The target was cysteine desulfurase from Lactobacillaceae.

Target sequence: MMAFNEVVRLKGDDHQYQLSSELKLFTLSDLGFTKTRNGNFEFKRSLDPNSPYLKKSIKLKVMIKQDLKSFKLSVVDGSELKEVDIFSTDKYENERTQFDFLMDNFILRKVFIKS

Starting binder: MKRLIRQINYIQNYIAKYGKNDPRLIRRAIRALKEIMRIFRRLEKTADPEDRRYARDLRVWADDYKNHLEKRLRELQ

Modelled complex:
């Protein structure tokens, strides 16, 4: 289980991410985040180019803490138990493409800052 | 909704192969994605609760790609 952090760098990625100081709750709801029992906000999406809902696929998972100051970010396999490095090899070009579209939109919508 | 998912996938593949540097094809793809998003927005209001969330998530998926294409179009001008 990952810990909440203020800054997250994914396995194999040269970039890192932080929550935007302009993040708003409405934006999370509009983007498909759902509230957990603990009051946190979670998001999950398949990185398969054919569908956002393929069960046996590499997925992006995001959990944003209730206070909007820390978060978890991971790329995981179809079981959701194992972190996958989609950046270091050319094996995952399609997943990287979907990841880029998604994260660019999170940046545009003021969820994340990329550095 | 499977048909609309296939249309989005088709648009992504077609632009990646033939349209990366063609503003006319990119504009057509953006227009098509906006139409698909309009259908999803309607379903977000009118469908059963489970399907509403599904429609929202698909709209966001289409929007992610549409915003990428709008950025690409600006780069080509």
């Amino acid at each position: 289980m990952m810990a909440f952090n203020e800054v997250v760098r994914l396995k194999g990625d040269d970039h890192q991410y932080q929550l935007s100081s302009e993040l708003k709750l409405f934006t999370l709801s509009d983007l498909g985040f759902t509230k957990t029992r603990n009051g946190n906000f979670e998001f999950k999406r398949s990185l398969d180019p054919n569908s956002p809902y393929l069960k046996k696929s590499i997925k992006l998972k995001v959990m944003i803490k209730q206070d909007l100051k820390s978060f978890k970010l991971s790329v995981v396999d179809g079981s959701e138990l194992k972190e996958v490095d989609i950046f270091s090899t050319d094996k995952y070009e399609n997943e990287r493409t979907q990841f880029d579209f998604l994260m660019d939109n999170f940046i545009l919508r003021k969820v994340f800052i990329k550095s | 909704m499977k048909r609309l998912i296939r249309q989005i996938n088709y648009i992504q593949n077609y632009i990646a192969k033939y349209g990366k540097n063609d503003p006319r094809l990119i504009r057509r793809a953006i227009r098509a994605l906006k139409e698909i998003m309009r259908i999803f927005r309607r379903l977000e209001k009118t469908a059963d609760p489970e399907d509403r969330r599904y429609a929202r998530d698909l709209r966001v998926w289409a929007d992610d790609y549409k915003n990428h294409l709008e950025k690409r179009l600006r780069e080509l001008q």

Every structure and binding outcome described here came from computational prediction, not measurement.

The first mutant carried Asp64Leu, in the binder's third helix. Asp64 had formed a salt bridge with target Arg45, hydrogen-bonded to Asn105 and rested against Phe101 and Leu102. The predicted effect on binding was strongly detrimental, so the starting design remained the baseline. The mutant could not be placed reliably on the target, perhaps because this site needed a small polar side chain.

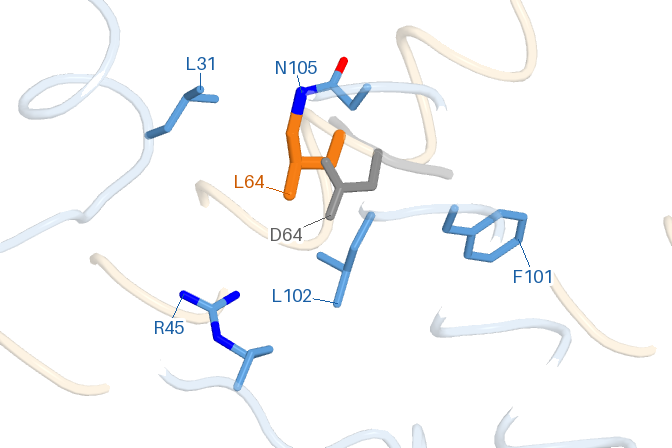
Asp64Leu, with the old side chain in gray, the new one in orange, and target residues including Arg45, Phe101 and Asn105 in blue. Only one of the repeated predictions is pictured each time, with dashes for its possible hydrogen bonds; the description keeps to bonds found in a majority of the models.

Leu58Ile altered a third-helix residue lying against target Pro52 and Tyr53. Introducing it kept predicted affinity about the same, and the baseline stood. Isoleucine retained only the Tyr53 contact, while binder Tyr54 gained a backbone hydrogen bond to that residue, possibly an even trade.

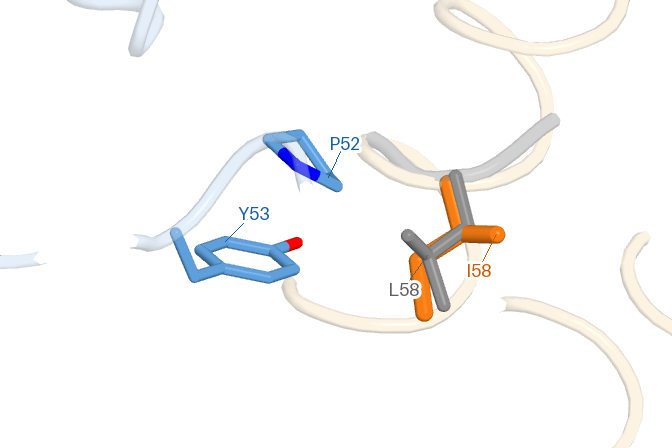
Leu58Ile beside target Pro52 and Tyr53.

Asp64Arg and His68Tyr came together, replacing the partner of target Arg45 and a histidine that touched target Phe101 one turn further along. Their computed effect was sharply negative, and no dependable complex emerged. A long, positive side chain facing target Arg45 was a plausible cause, although the tyrosine could also have contributed.

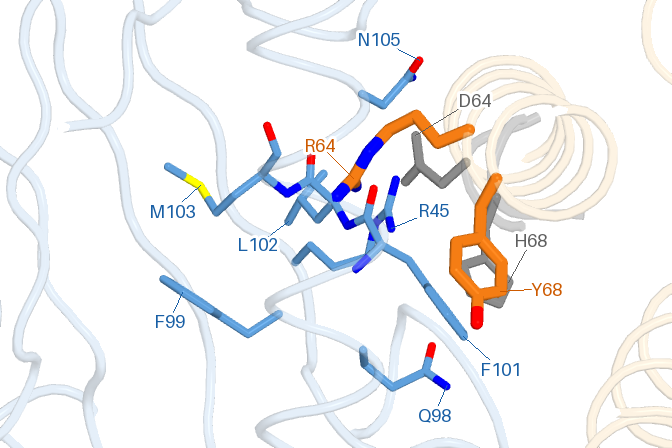
Asp64Arg and His68Tyr laid onto the baseline's pose, near target Arg45, Phe101 and Asn105.

Tyr54Val and Tyr65Ile replaced two third-helix rings that had leaned on target Tyr53 and Phe101, respectively. The effect on predicted binding was highly unfavorable, leaving the binder's placement uncertain. Lost aromatic packing or the lower helix propensity of beta-branched residues might have explained it, but neither change was tested alone.

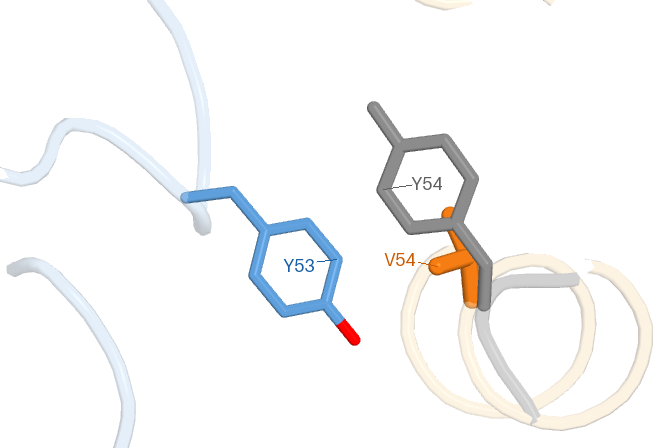
Tyr54Val laid onto the baseline's pose, beside target Tyr53.

Gln12Thr, in the first helix, shortened a side chain that had hydrogen-bonded to target Gln98. Introducing it greatly lowered predicted affinity. There was no trustworthy pose to inspect, but threonine was probably too short to reach the same partner.

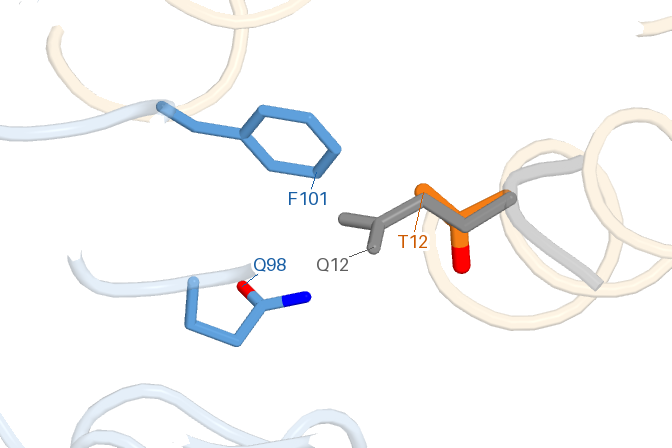
Gln12Thr laid onto the baseline's pose, near target Gln98 and Phe101.

Asp64Thr removed the charge that had paired with target Arg45, next to Phe101, Leu102 and Asn105. Its predicted effect on binding was positive, and this mutant became the baseline. Threonine kept the packing and the Asn105 hydrogen bond. Binder Asp57 took over the salt bridge to Arg45, and binder Lys71 formed one with target Asp104, although binder Ile5, Asn9 and Arg56 lost contacts. Small size and polarity thus seemed more important than charge at position 64.

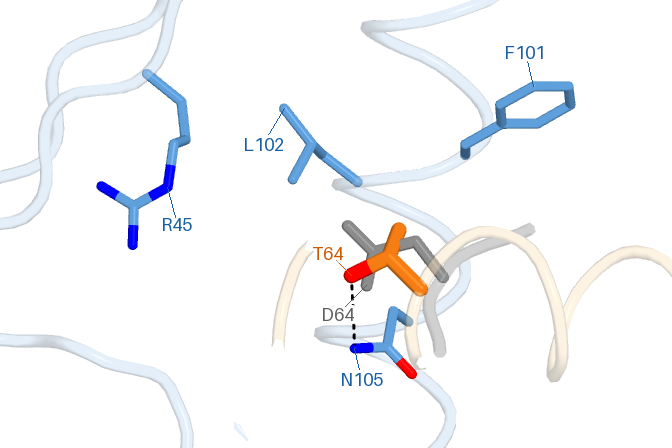
Asp64Thr among target Arg45, Phe101, Leu102 and Asn105.

Asn67Asp put an acid in place of a third-helix amide that had hydrogen-bonded to target Asn105 and touched Leu108. The modelled effect was severely detrimental, with no reliable bound arrangement. Aspartate has nearly the same shape, so the added charge or the loss of a hydrogen-bond donor was the likely cause.

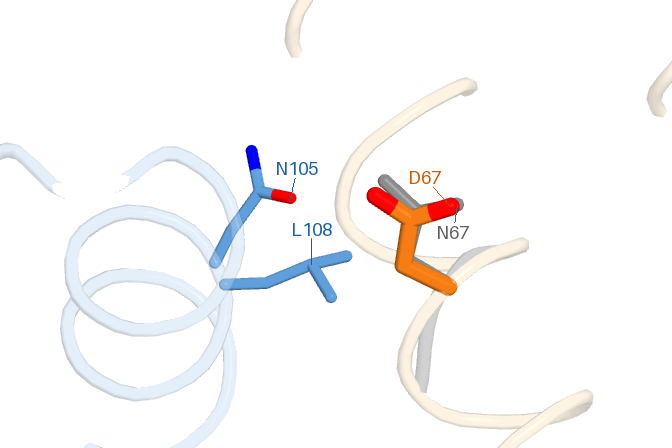
Asn67Asp laid onto the baseline's pose, beside target Asn105 and Leu108.

Arg56Val and Leu58Val shortened two third-helix residues. The arginine had only grazed target Ser29 and Gly32 through Thr34, while the leucine sat against Pro52 and Tyr53. Introducing both left predicted affinity roughly level, and neither was kept. Val56 brushed target Gly32, Val58 made no lasting contact, and binder Asp57 stopped packing against target Arg45. Those contacts apparently contributed little.

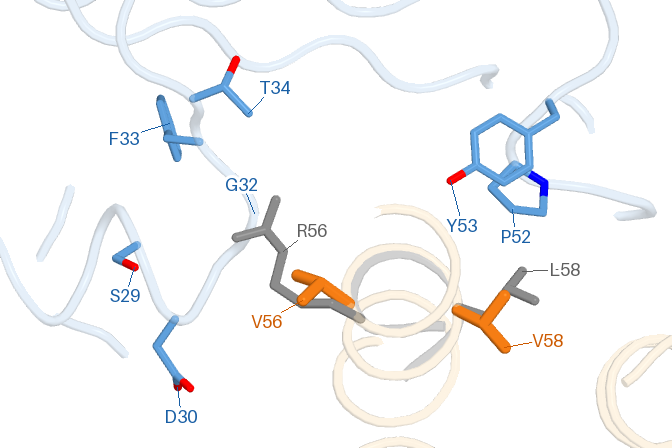
Arg56Val and Leu58Val near target Ser29, Gly32, Pro52 and Tyr53.

Tyr65Trp enlarged the ring against target Phe101, while Lys71Thr replaced the salt-bridge partner of target Asp104. Their effect on computed binding was strongly negative. Tryptophan still met Phe101, but threonine found no steady partner, and binder Gln12 lost its hydrogen bond to target Gln98. Either loss might have outweighed the contacts gained by binder Asn9 and Arg56.

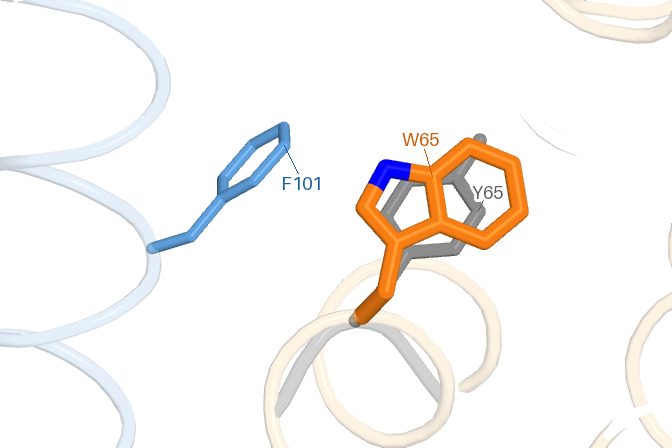
Tyr65Trp beside target Phe101.

Asn9Ala trimmed a first-helix residue that had both touched and hydrogen-bonded to target Asn50. The predicted effect was favorable, and the change joined Asp64Thr in the baseline. Alanine kept the packing without the hydrogen bond, so the contacts did not explain the gain. Its strong preference for helices may have helped.

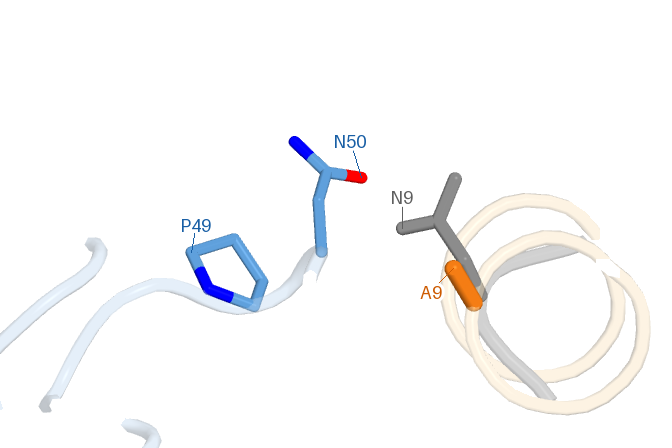
Asn9Ala beside target Pro49 and Asn50.

Ile5Glu and Asp63Glu placed glutamates in the first and third helices. Ile5 had only skimmed target Asn50, and Asp63 had lacked a steady partner. Introducing the pair raised predicted affinity, and both entered the baseline. Glu5 lightly touched the target's Ser51 to Tyr53 loop, while Glu63 hydrogen-bonded to target Asn105 and formed a salt bridge with Arg109, despite approaching the like-charged Asp30. The extra reach at 63 was a plausible explanation, though the two contributions were not separated.

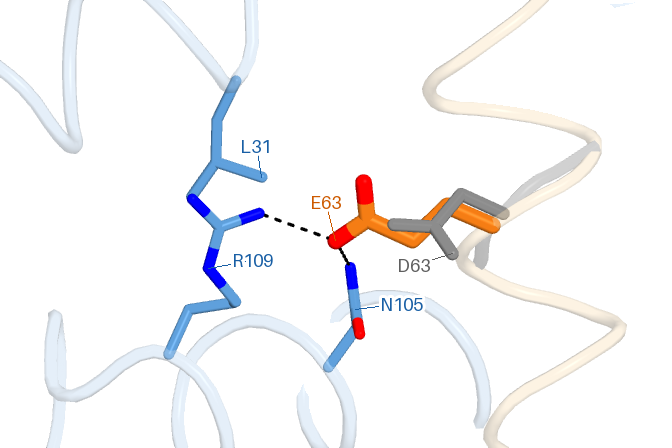
Asp63Glu near target Leu31, Asn105 and Arg109.

Leu58Ile was then tried on this baseline, where the leucine rested on target Pro52. Its modelled effect was neutral, and it was not adopted. Isoleucine made only glancing contact with target Pro52 and Tyr53, again suggesting that close packing here was optional.

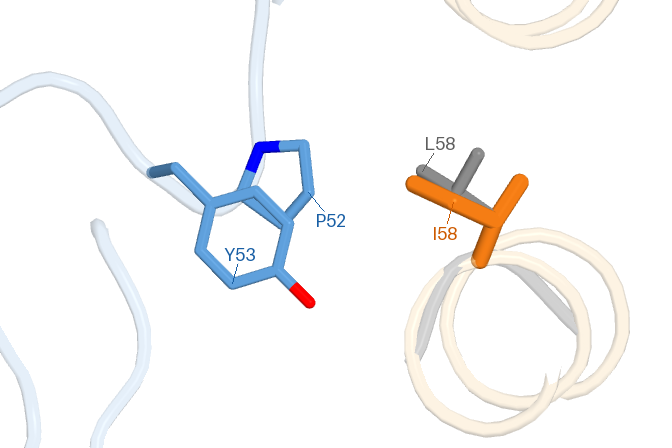
Leu58Ile next to target Pro52 and Tyr53.

Glu63Gln neutralized the side chain that had engaged target Asn105 and Arg109. The predicted effect on binding was markedly detrimental. Glutamine lost the hydrogen bond and merely grazed Arg109. Because its length matched glutamate's, the result pointed to a need for negative charge.

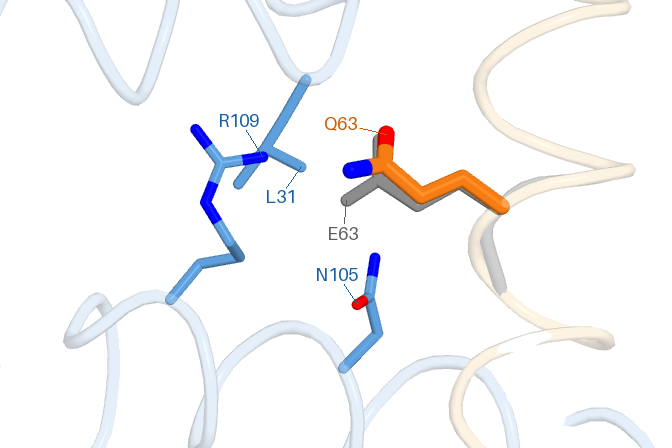
Glu63Gln near target Leu31, Asn105 and Arg109.

Val60Lys and Tyr65Met replaced third-helix residues that had lain against target Leu31 and Phe101, respectively. Introducing them cut predicted affinity steeply, and no convincing pose remained. Burying a charge against leucine would be costly, as might losing the aromatic ring, but the blame could not be divided.

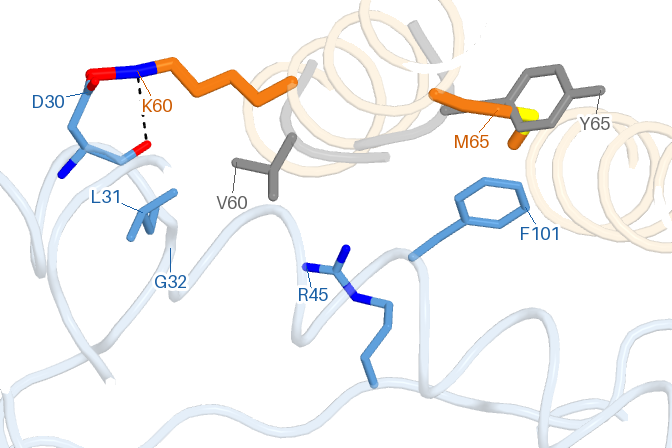
Val60Lys and Tyr65Met near target Leu31, Arg45 and Phe101.

Trp61Met removed a large third-helix ring from the target's loop at Asn50, Ser51 and Pro52. The computed effect on binding was neutral, and the baseline kept tryptophan. Methionine only brushed that loop and target Arg45, so the ring seemed less important than its size suggested.

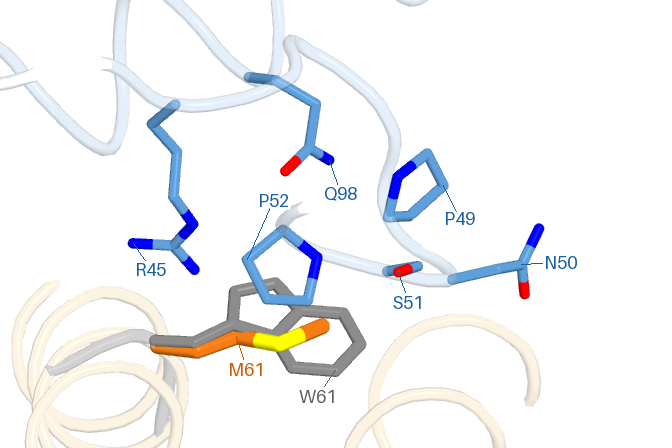
Trp61Met among target Arg45, Asn50, Ser51 and Pro52.

Gln12Leu and Glu63Asp altered the hydrogen-bond partner of target Gln98 and the acid that reached target Asn105 and Arg109. Their predicted effect was detrimental. Leu12 settled against target Pro49 instead, and Asp63 scarcely reached Arg109. Both positions gave up polar interactions, and either could have accounted for the decline.

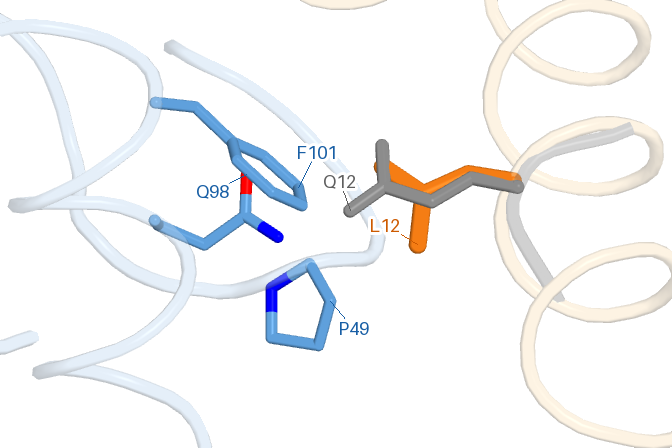
Gln12Leu near target Pro49, Gln98 and Phe101.

Glu63His put a mostly neutral ring in place of that same partner of target Asn105 and Arg109. Introducing it lowered expected affinity substantially. Histidine held no stable contact with the target, consistent with a site that called for both reach and negative charge.

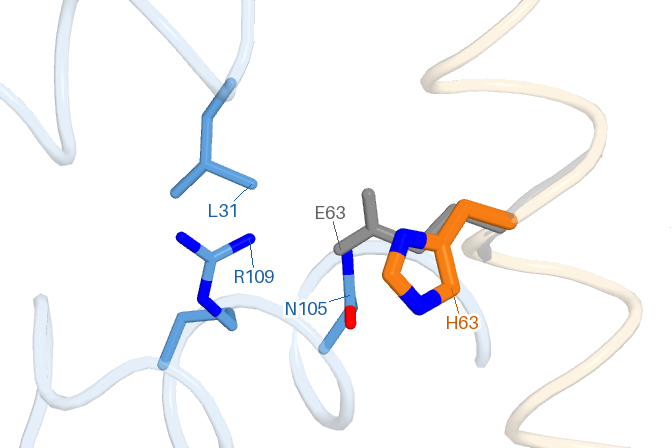
Glu63His near target Leu31, Asn105 and Arg109.

Arg59Leu replaced a third-helix arginine that had formed a salt bridge with target Asp30 and hydrogen-bonded to its backbone, while lying near the like-charged Arg109. The predicted effect was strongly negative. Leucine found no steady contact, and binder Glu63 lost its hydrogen bond to target Asn105. Binder Arg56 picked up contacts with Asp30, but apparently could not replace the salt bridge.

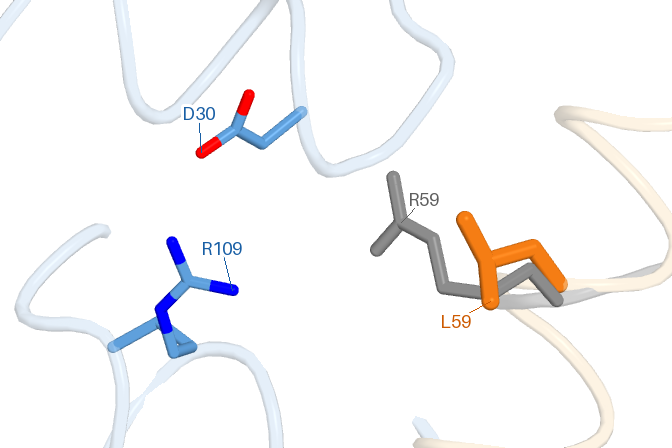
Arg59Leu near target Asp30 and Arg109.

The best design overall carried Ile5Glu, Asn9Ala, Asp63Glu and Asp64Thr. Its interface was modelled with confidence, and its predicted binding was far better than the starting binder's.

Final binder: MKRLERQIAYIQNYIAKYGKNDPRLIRRAIRALKEIMRIFRRLEKTADPEDRRYARDLRVWAETYKNHLEKRLRELQ

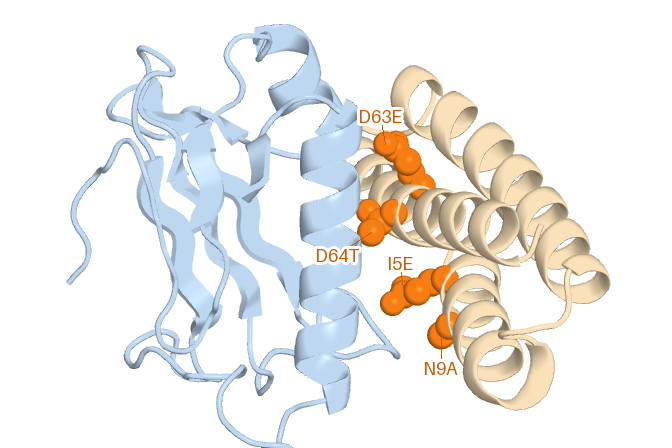
The whole final complex, with the target in pale blue, the binder in pale orange and the side chains that differ from the start as orange spheres.

Against this target, the predictions favored an interface carried by the binder's third helix, with support from the first. Single changes gave the clearest guidance: arginine at 59 for target Asp30, glutamate at 63 for target Arg109 and Asn105, asparagine at 67 for target Asn105, and glutamine at 12 for target Gln98. A small, polar threonine did best at 64, against target Phe101, Leu102 and Asn105, and alanine was preferred to asparagine at 9. Paired changes gave weaker support for keeping hydrophobic Val60, the rings of Tyr54, Tyr65 and His68, and positive Lys71 in the binder, while positions 56, 58 and 61 tolerated the nonpolar replacements tried. The predictions argued against bulky residues at 64, neutral ones at 63, an acid at 67, a shortened side chain at 12 and loss of the positive charge at 59.